A nanobody on the strand surface of a Salinarchaeum CheW domain protein

The surface that the binder covers on its target, a CheW domain protein from Salinarchaeum, is built mostly from beta strands, with small contributions from helices and loops. It mixes aliphatic side chains and exposed backbone with acidic and basic residues. The binder is a nanobody of 116 residues. All structures and binding outcomes described here come from computation, and none has been measured.

The target sequence is: MELPEELIGIEEELDIDETAEPDVALGETEAEGQRQEEEEEREQFVRFSLGDQSYALHVNAVRRLVDVGERTRVPRTSEAIDGITDLRGEITAVIDPRVLFGLPESERSVDVQELIVFATGSNQGNAGIRVDVVDGVEAIPVSHVVLEPEDVSTDAEMVSQRLEEPLVAGLIREDDGEGGFEYTPVVDVDAMLDVARKVTV

The starting nanobody is: QVQLQESGGGLVQPGGSLRLSCAASGDIDDFLFLGWYRQSPGKQRELVATITVGTNRAHVYSVKGRFTISRENAKNAWYLQMNSLKPEDTGVYYCHAYSPDEGESWGQGTQVTVSS

Computed backbone of the complex, before any changes:
């Protein structure tokens, strides 16, 4: 009952940017929440990138993070299936999420990409997605995870459209530092696994 | 439950260096992420650096260019090398790890003070 409670309320994102010049004191604006805040549940998400686009997964959906290795193409599979690979004796389907999201091909070589292997039940087989970068893990207040348009008071039309996009389970809402909000899609892993299992002969 | 223990904190002059160590009671290859957080006086805790265990890739978030995270499997430990320290780096530094089976693990924290 020690460090986690002292870490509650770290909603200020890590400003990893710029202005870290030696003599420049980064203007820190403390959350002036002089008001007491109730303890709030947090869930952890793995963040990843496809090109310039950011995405998230519930951390519970992730079994392994590995480098993308050699893949063997499987004829007559969905265009989203890049192939299969052997991970410590377990055959794993490698999904190219860019095909599913309608994104352009990566400018990064597959050899430097990362594979997020999903935590799946024993009867689903192993699958994962190849991504450009795994950006890390972050604890997000549950109140910042938008599951329905009614969860927001602004942007409701845009949020409704984004929640209807394929393979989106929710949106992480964060301040963009300019008076608005930035929304990061949370991937619907079950839907993505369903695509991986639908191999066309 | 895995136990984490930090060491290497202390008082250092501006421009100096420190190396923090985190020792784990369990196998660090069982984690997805290894990391360091810090809490400066009057500030919220912030993520400093992480290693993705399976790929051995490092990310440094708040002190670009001055800090490096690394690990040493033979000692079941990971490190934060802090160079060119500034007074604003003063704070309590916590090691952190995450695994699917155990969730988060935190160290008790080690004080770093940068002052002439």
């Amino acid at each position: 009952m020690e460090l986690p409670e002292e870490l509650i309320g770290i909603e200020e994102e890590l400003d990893i940017d710029e202005t870290a010049e030696p003599d420049v004191a980064l203007g820190e604006t403390e959350a002036e929440g002089q008001r007491q805040e109730e303890e709030e549940e947090r869930e952890q998400f793995v963040r990843f990138s496809l090109g310039d686009q950011s995405y998230a997964l519930h951390v519970n959906a992730v079994r392994r993070l590995v480098d993308v290795g050699e893949r063997t193409r499987v004829p007559r599979t969905s265009e989203a299936i890049d192939g299969i690979t052997d991970l410590r004796g377990e055959i794993t389907a490698v999904i190219d999420p860019r095909v599913l999201f309608g994104l352009p091909e990566s400018e990064r070589s597959v050899d430097v990409q990362e594979l997020i292997v999903f935590a799946t039940g024993s009867n689903q087989g192993n699958a994962g997605i190849r991504v450009d970068v795994v950006d890390g893990v972050e604890a997000i207040p549950v109140s910042h995870v938008v599951l329905e348009p009614e969860d927001v008071s602004t942007d409701a039309e845009m949020v409704s459209q984004r929640l209807e996009e394929p393979l989106v389970a929710g949106l992480i809402r964060e301040d963009d530092g300019e008076g608005g909000f930035e929304y990061t899609p949370v991937v619907d892993v079950d839907a993505m696994l369903d695509v991986a299992r639908k191999v066309t002969v | 439950q895995v136990q984490l223990q930090e060491s290497g904190g202390g008082l250092v002059q501006p421009g100096g260096s420190l190396r923090l160590s985190c020792a784990a009671s369990g196998d660090i290859d069982d984690f997805l992420f290894l990391g360091w957080y810090r809490q400066s006086p009057g500030k919220q805790r912030e993520l400093v650096a992480t290693i993705t265990v399976g790929t051995n890739r490092a990310h440094v978030y708040s002190v670009k260019g001055r800090f490096t995270i690394s690990r040493e499997n033979a000692k079941n430990a990971w490190y934060l090398q802090m160079n060119s320290l500034k007074p604003e780096d003063t704070g309590v530094y916590y090691c952190h790890a995450y695994s699917p089976d155990e969730g988060e693990s935190w160290g008790q924290g080690t004080q770093v003070t940068v002052s002439s």

Residues are numbered sequentially along each chain, without an antibody numbering scheme. In the starting complex, the nanobody's CDR1 lays Leu32 against target Val62 and Arg64, and Phe33 against target Val46, Leu65, Val134, Gly136 and Val137. CDR2 runs along target residues 65 to 67, where its Arg57 forms salt bridges with Asp67 and Glu114. Binder His59 and Tyr61 hydrogen-bond to the target backbone at Val134 and Asp135, respectively, while CDR3 reaches target Val59 and Gln44. Each candidate carries one or more changes to the nanobody and is compared with the parent, the best design up to that point.

According to the prediction, Phe33Arg makes the binder far worse at holding the target. The parent's CDR1 phenylalanine rests on the nonpolar patch around target Val46, Leu65 and Val137, whereas the arginine candidate cannot be placed on the target with confidence. A plausible reason is that a charged group is costly to bury among aliphatic side chains. The starting design remains the parent.

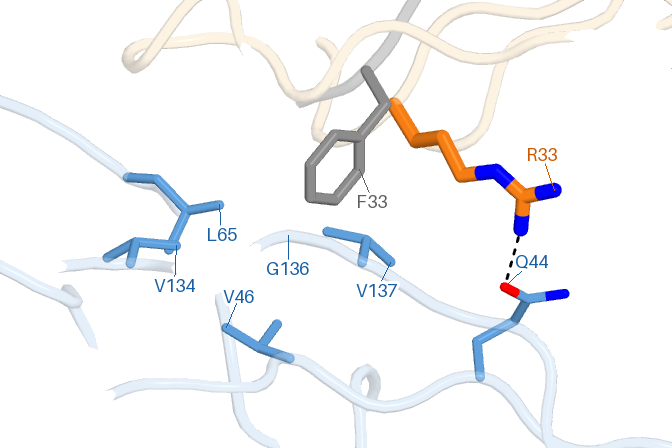
Phe33Arg beside target Gln44, Val46, Leu65, Val134, Gly136 and Val137, with the old side chain in gray, the new one in orange and target residues in blue. Only one of the repeated predictions is pictured each time, with dashes for its possible hydrogen bonds; the text follows the consensus of the predictions, so the two can differ.

All told, the Gly54Glu variant is predicted to bind the target more strongly. The CDR2 glycine only grazes target Leu65 and Val66, but the glutamate lies against Val66 and forms salt bridges with target Arg64 and Arg88. The nanobody also shifts, so that its Thr55 loses its hydrogen bond and packing with target Glu114, and its Arg57 is no longer near the like charge of target Arg108. Both the new charge pairs and the relief of repulsion may contribute. This candidate becomes the parent.

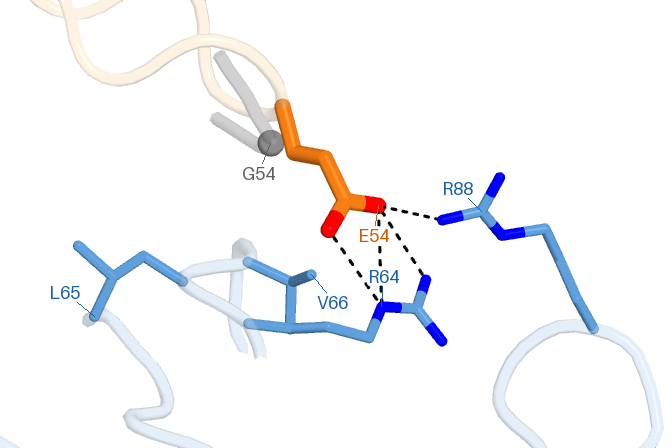
Gly54Glu with target Arg64, Leu65, Val66 and Arg88.

With Glu54Gly/Asn56Gly, the binder likely ranks alongside the parent. Restoring glycine at position 54 removes both salt bridges, while position 56, also in CDR2, has no lasting contact with the target as either residue. The contacts do not explain the tie. A more flexible loop might compensate for the lost glutamate, but Asn56Gly is not tested separately. The parent keeps Glu54 and Asn56.

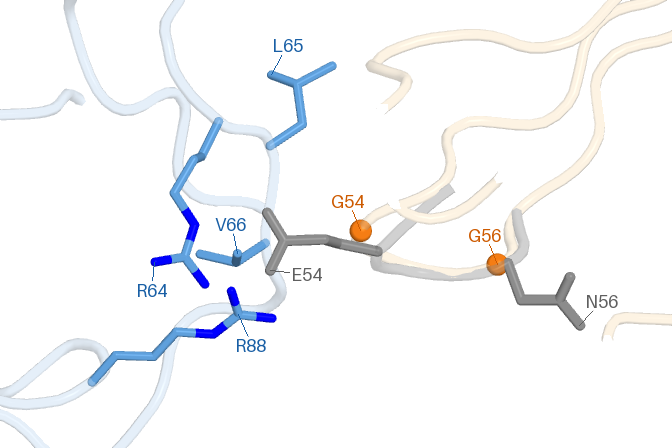
Glu54Gly/Asn56Gly with target Arg64, Leu65, Val66 and Arg88.

Taken on its own, Thr52Ser appears in the model to disfavor binding strongly. The CDR2 threonine packs against target Leu65, whereas serine, one methyl group smaller, only brushes Leu65 and Glu114. The nanobody moves, and its His59 loses the hydrogen bond to the backbone of target Val134. In this parent, the methyl group may help to hold the loop in position. The change is set aside.

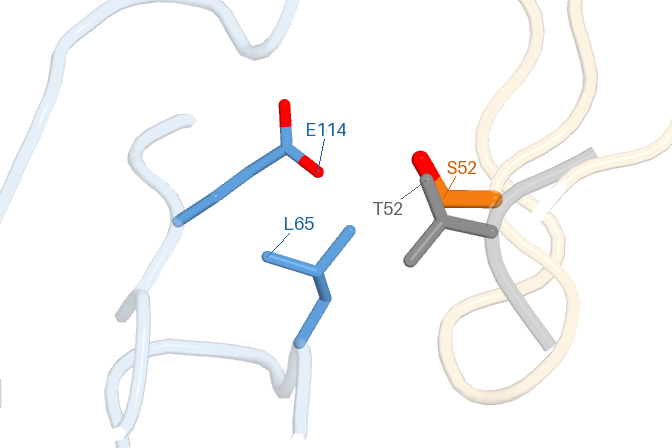
Thr52Ser with target Leu65 and Glu114.

Per the model, Glu104Ser probably lowers affinity for the target. The CDR3 glutamate both hydrogen-bonds to target Gln44 and lies against it, while serine keeps only the hydrogen bond. The nanobody's own Gln44 gains a hydrogen bond to target Glu37, which is apparently not enough to compensate. The length of the glutamate may therefore matter as well as its polar tip, and the parent retains it.

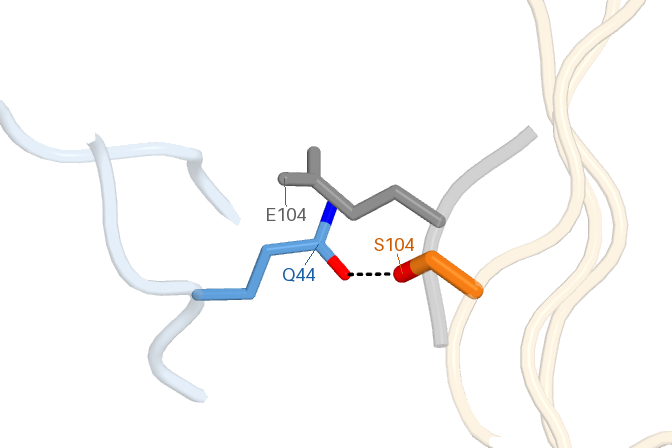
Glu104Ser with target Gln44.

Asp101Glu/Glu104Ser is predicted to be highly unfavorable for binding. In CDR3, the parent's Asp101 forms a salt bridge with target Arg63, but glutamate there finds no stable partner. Ser104 again hydrogen-bonds to target Gln44 without packing against it, and binder Tyr98 gains a hydrogen bond to the backbone of target Val59. The drop is larger than with Glu104Ser alone, which suggests that the change at position 101 adds a cost of its own. Neither change is kept.

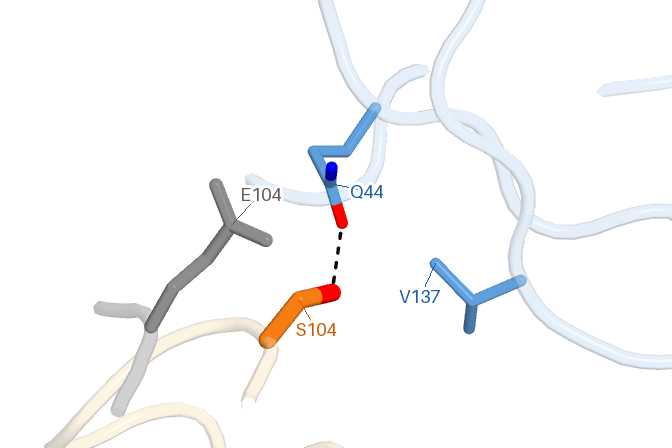
Glu104Ser with target Gln44 and Val137.

According to the prediction, Tyr98Phe leaves the binder worse at holding the target. Both aromatic rings at this CDR3 position sit against target Val59, and the tyrosine hydroxyl has no evident hydrogen bond to the target in the parent. The contacts therefore offer no explanation for the decline, and Tyr98 stays in the parent.

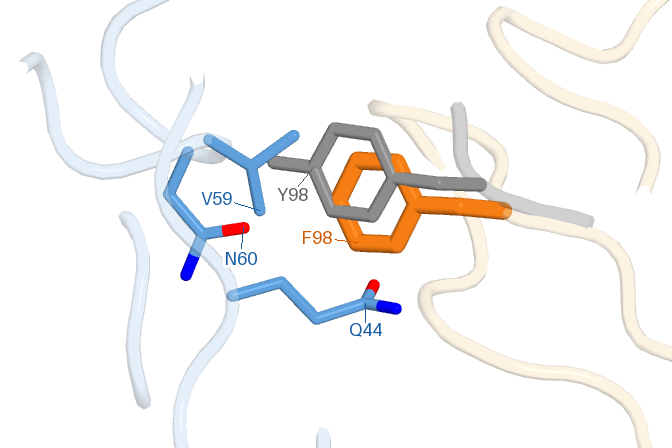
Tyr98Phe with target Gln44, Val59 and Asn60.

All told, the Asp101Glu variant is expected to bind the target more weakly. Made alone, the change again removes the salt bridge to target Arg63 and puts no steady contact in its place. Since the charge is the same, the likely cause is geometric, with the extra methylene group carrying the carboxylate away from its partner. This also fits the larger loss when it accompanies Glu104Ser. Asp101 is retained.

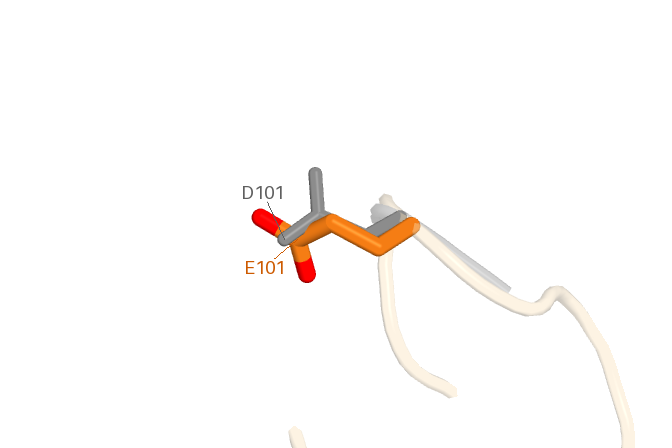
Asp101Glu, with the old binder laid onto the new pose and no target residue close enough to be drawn.

With Glu104Ile, the binder likely ranks far below the parent. The glutamate's hydrogen bond and packing with target Gln44 give way to a complex with no reliably predicted arrangement. Isoleucine cannot hydrogen-bond through its side chain, whereas serine keeps that bond and costs less. Together the two changes suggest that the target's amide is best met by a side chain that is both polar and long. The parent is unchanged.

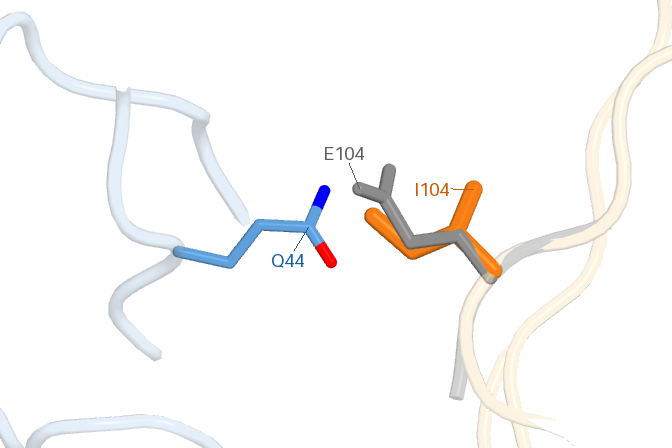
Glu104Ile with target Gln44, the variant laid onto the earlier design's pose.

Taken on its own, Tyr98Ile appears to favor binding in the prediction. Where tyrosine lies against target Val59, isoleucine packs against target Gln44 and Val137, the latter belonging to the patch under binder Phe33. Phenylalanine also lacks the hydroxyl yet fares worse than tyrosine, so the gain seems to come from the branched shape and its different partners, and not simply from lower polarity. The new parent carries Glu54 and Ile98.

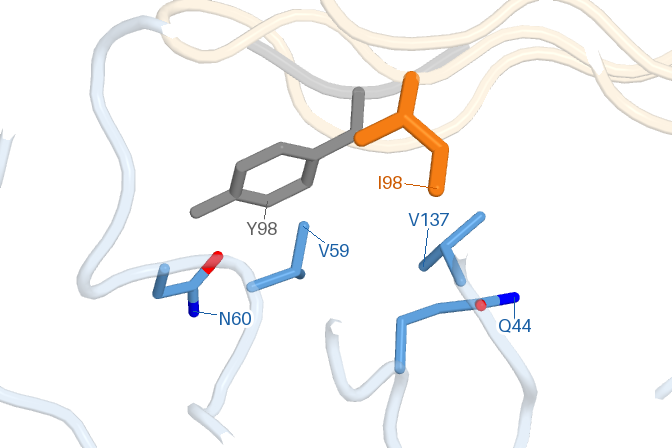
Tyr98Ile with target Gln44, Val59, Asn60 and Val137.

Per the model, Glu102Asp probably does not alter affinity for the target. Neither side chain at this CDR3 position makes a persistent contact with it, so shortening the acid has little to disturb. The neighboring position 101, which has a partner on the target, is more sensitive to an exchange of the same two acids. The parent keeps Glu102.

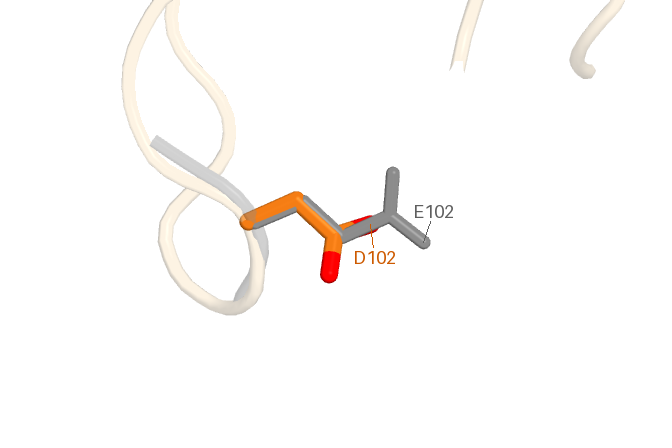
Glu102Asp, with no target residue close enough to be drawn.

His59Lys/Ile98Lys is computed to be very unfavorable for binding. In the parent, His59 of CDR2 hydrogen-bonds to the backbone of target Val134 and Asp135 and rests against Asp135, while Ile98 covers target Gln44 and Val137. With the two lysines, the model finds no dependable placement for the nanobody. Lysine could disrupt the backbone bonds, bring charge onto a nonpolar patch, or both, and the two effects cannot be separated here. Both changes are discarded.

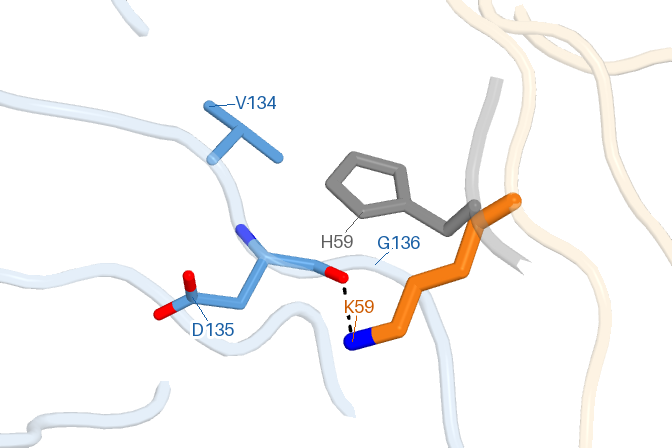
His59Lys with target Val134, Asp135 and Gly136.

According to the prediction, Phe33Ile makes the binder much worse at holding the target. Isoleucine still meets target Leu65 and Val137 but no longer reaches Val46 or Gly136. Elsewhere, binder Ile98 loses target Val137, Glu104 loses its hydrogen bond to target Gln44, and Tyr61 moves its backbone hydrogen bond from target Asp135 to Val137. Binder Leu32 and His59 gain packing on target Leu65 and Gly136, respectively. Read together with Phe33Arg, the result suggests that this site needs the breadth of the ring as well as its hydrophobicity. Phe33 is retained.

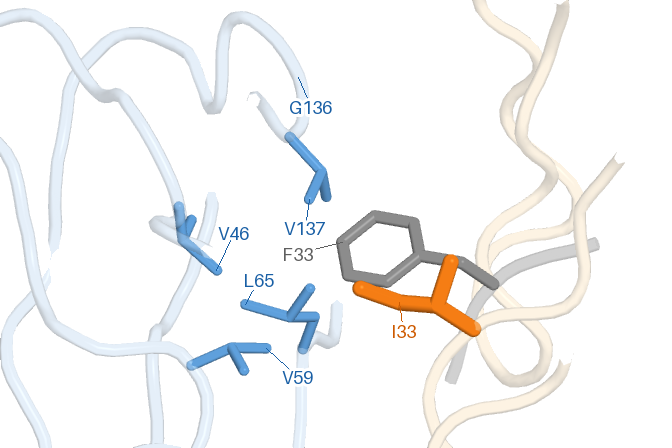
Phe33Ile with target Val46, Val59, Leu65, Gly136 and Val137.

All told, the Thr50Val/Pro100Thr variant is modelled as binding the target more weakly. In CDR2, Thr50 skims target Val137, and valine makes similarly slight contact with Gly136 and Val137. In CDR3, Pro100 lightly touches target Val62 and Arg63, whereas threonine packs against Arg63. Binder Glu104 meanwhile loses its packing on target Gln44. Removing the proline may loosen CDR3, but neither change is isolated, and the parent takes neither.

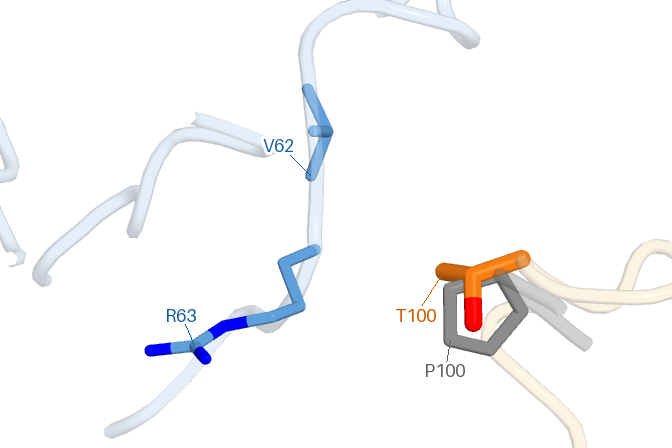
Pro100Thr with target Val62 and Arg63.

With Thr52Ser/Ala58Pro, the binder likely ranks above the parent. Ser52 again has only a slight hold on target Leu65, and position 58 in CDR2 makes no steady target contact as alanine or proline. The gains lie nearby, where binder Thr50 now packs on target Val137 and His59 on Gly136, while Tyr61 trades the backbone of target Asp135 for that of Val137. Proline may restrain the loop in a shape that suits serine. However, this parent also has Ile98, which was absent when Thr52Ser alone fared so poorly, so the reversal cannot be assigned to proline alone. Both changes are carried forward.

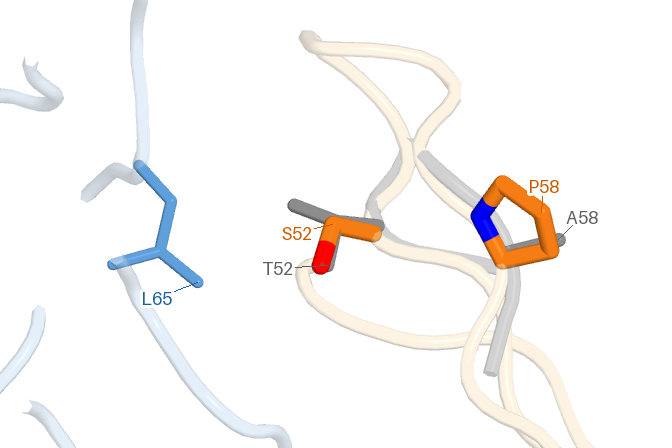
Thr52Ser/Ala58Pro with target Leu65.

This last candidate is the best design overall. It carries Thr52Ser/Gly54Glu/Ala58Pro/Tyr98Ile, has a confidently modelled interface, and is predicted to bind far better than the starting nanobody.

Its sequence is: QVQLQESGGGLVQPGGSLRLSCAASGDIDDFLFLGWYRQSPGKQRELVATISVETNRPHVYSVKGRFTISRENAKNAWYLQMNSLKPEDTGVYYCHAISPDEGESWGQGTQVTVSS

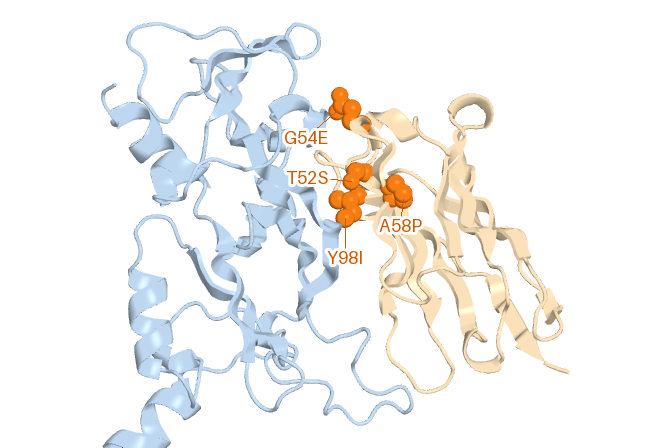
The whole final complex, with the target in pale blue, the binder in pale orange and the side chains that differ from the start as orange spheres.

The predictions favor a binder that covers the target's nonpolar patch of Val46, Leu65, Gly136 and Val137 with a broad aromatic ring at position 33, supported by a branched aliphatic side chain at position 98. Around that center, they favor a long polar residue at position 104 facing target Gln44, and an acid at position 54 facing target Arg64 and Arg88, although one candidate does as well without that acid. The best design also keeps His59 and Tyr61 on the target backbone at Asp135 and Val137, and Arg57 between target Asp67 and Glu114, but none of these is tested alone. Aspartate is preferred to glutamate at position 101, even though its salt bridge to target Arg63 is not evident in the final complex, while position 102 accepts either acid. The changes to avoid are a positive charge or a smaller side chain at position 33, a short or nonpolar one at position 104, phenylalanine at position 98, and lysines at positions 59 and 98 together. Serine at position 52 is favored only in the company of Pro58 and Ile98.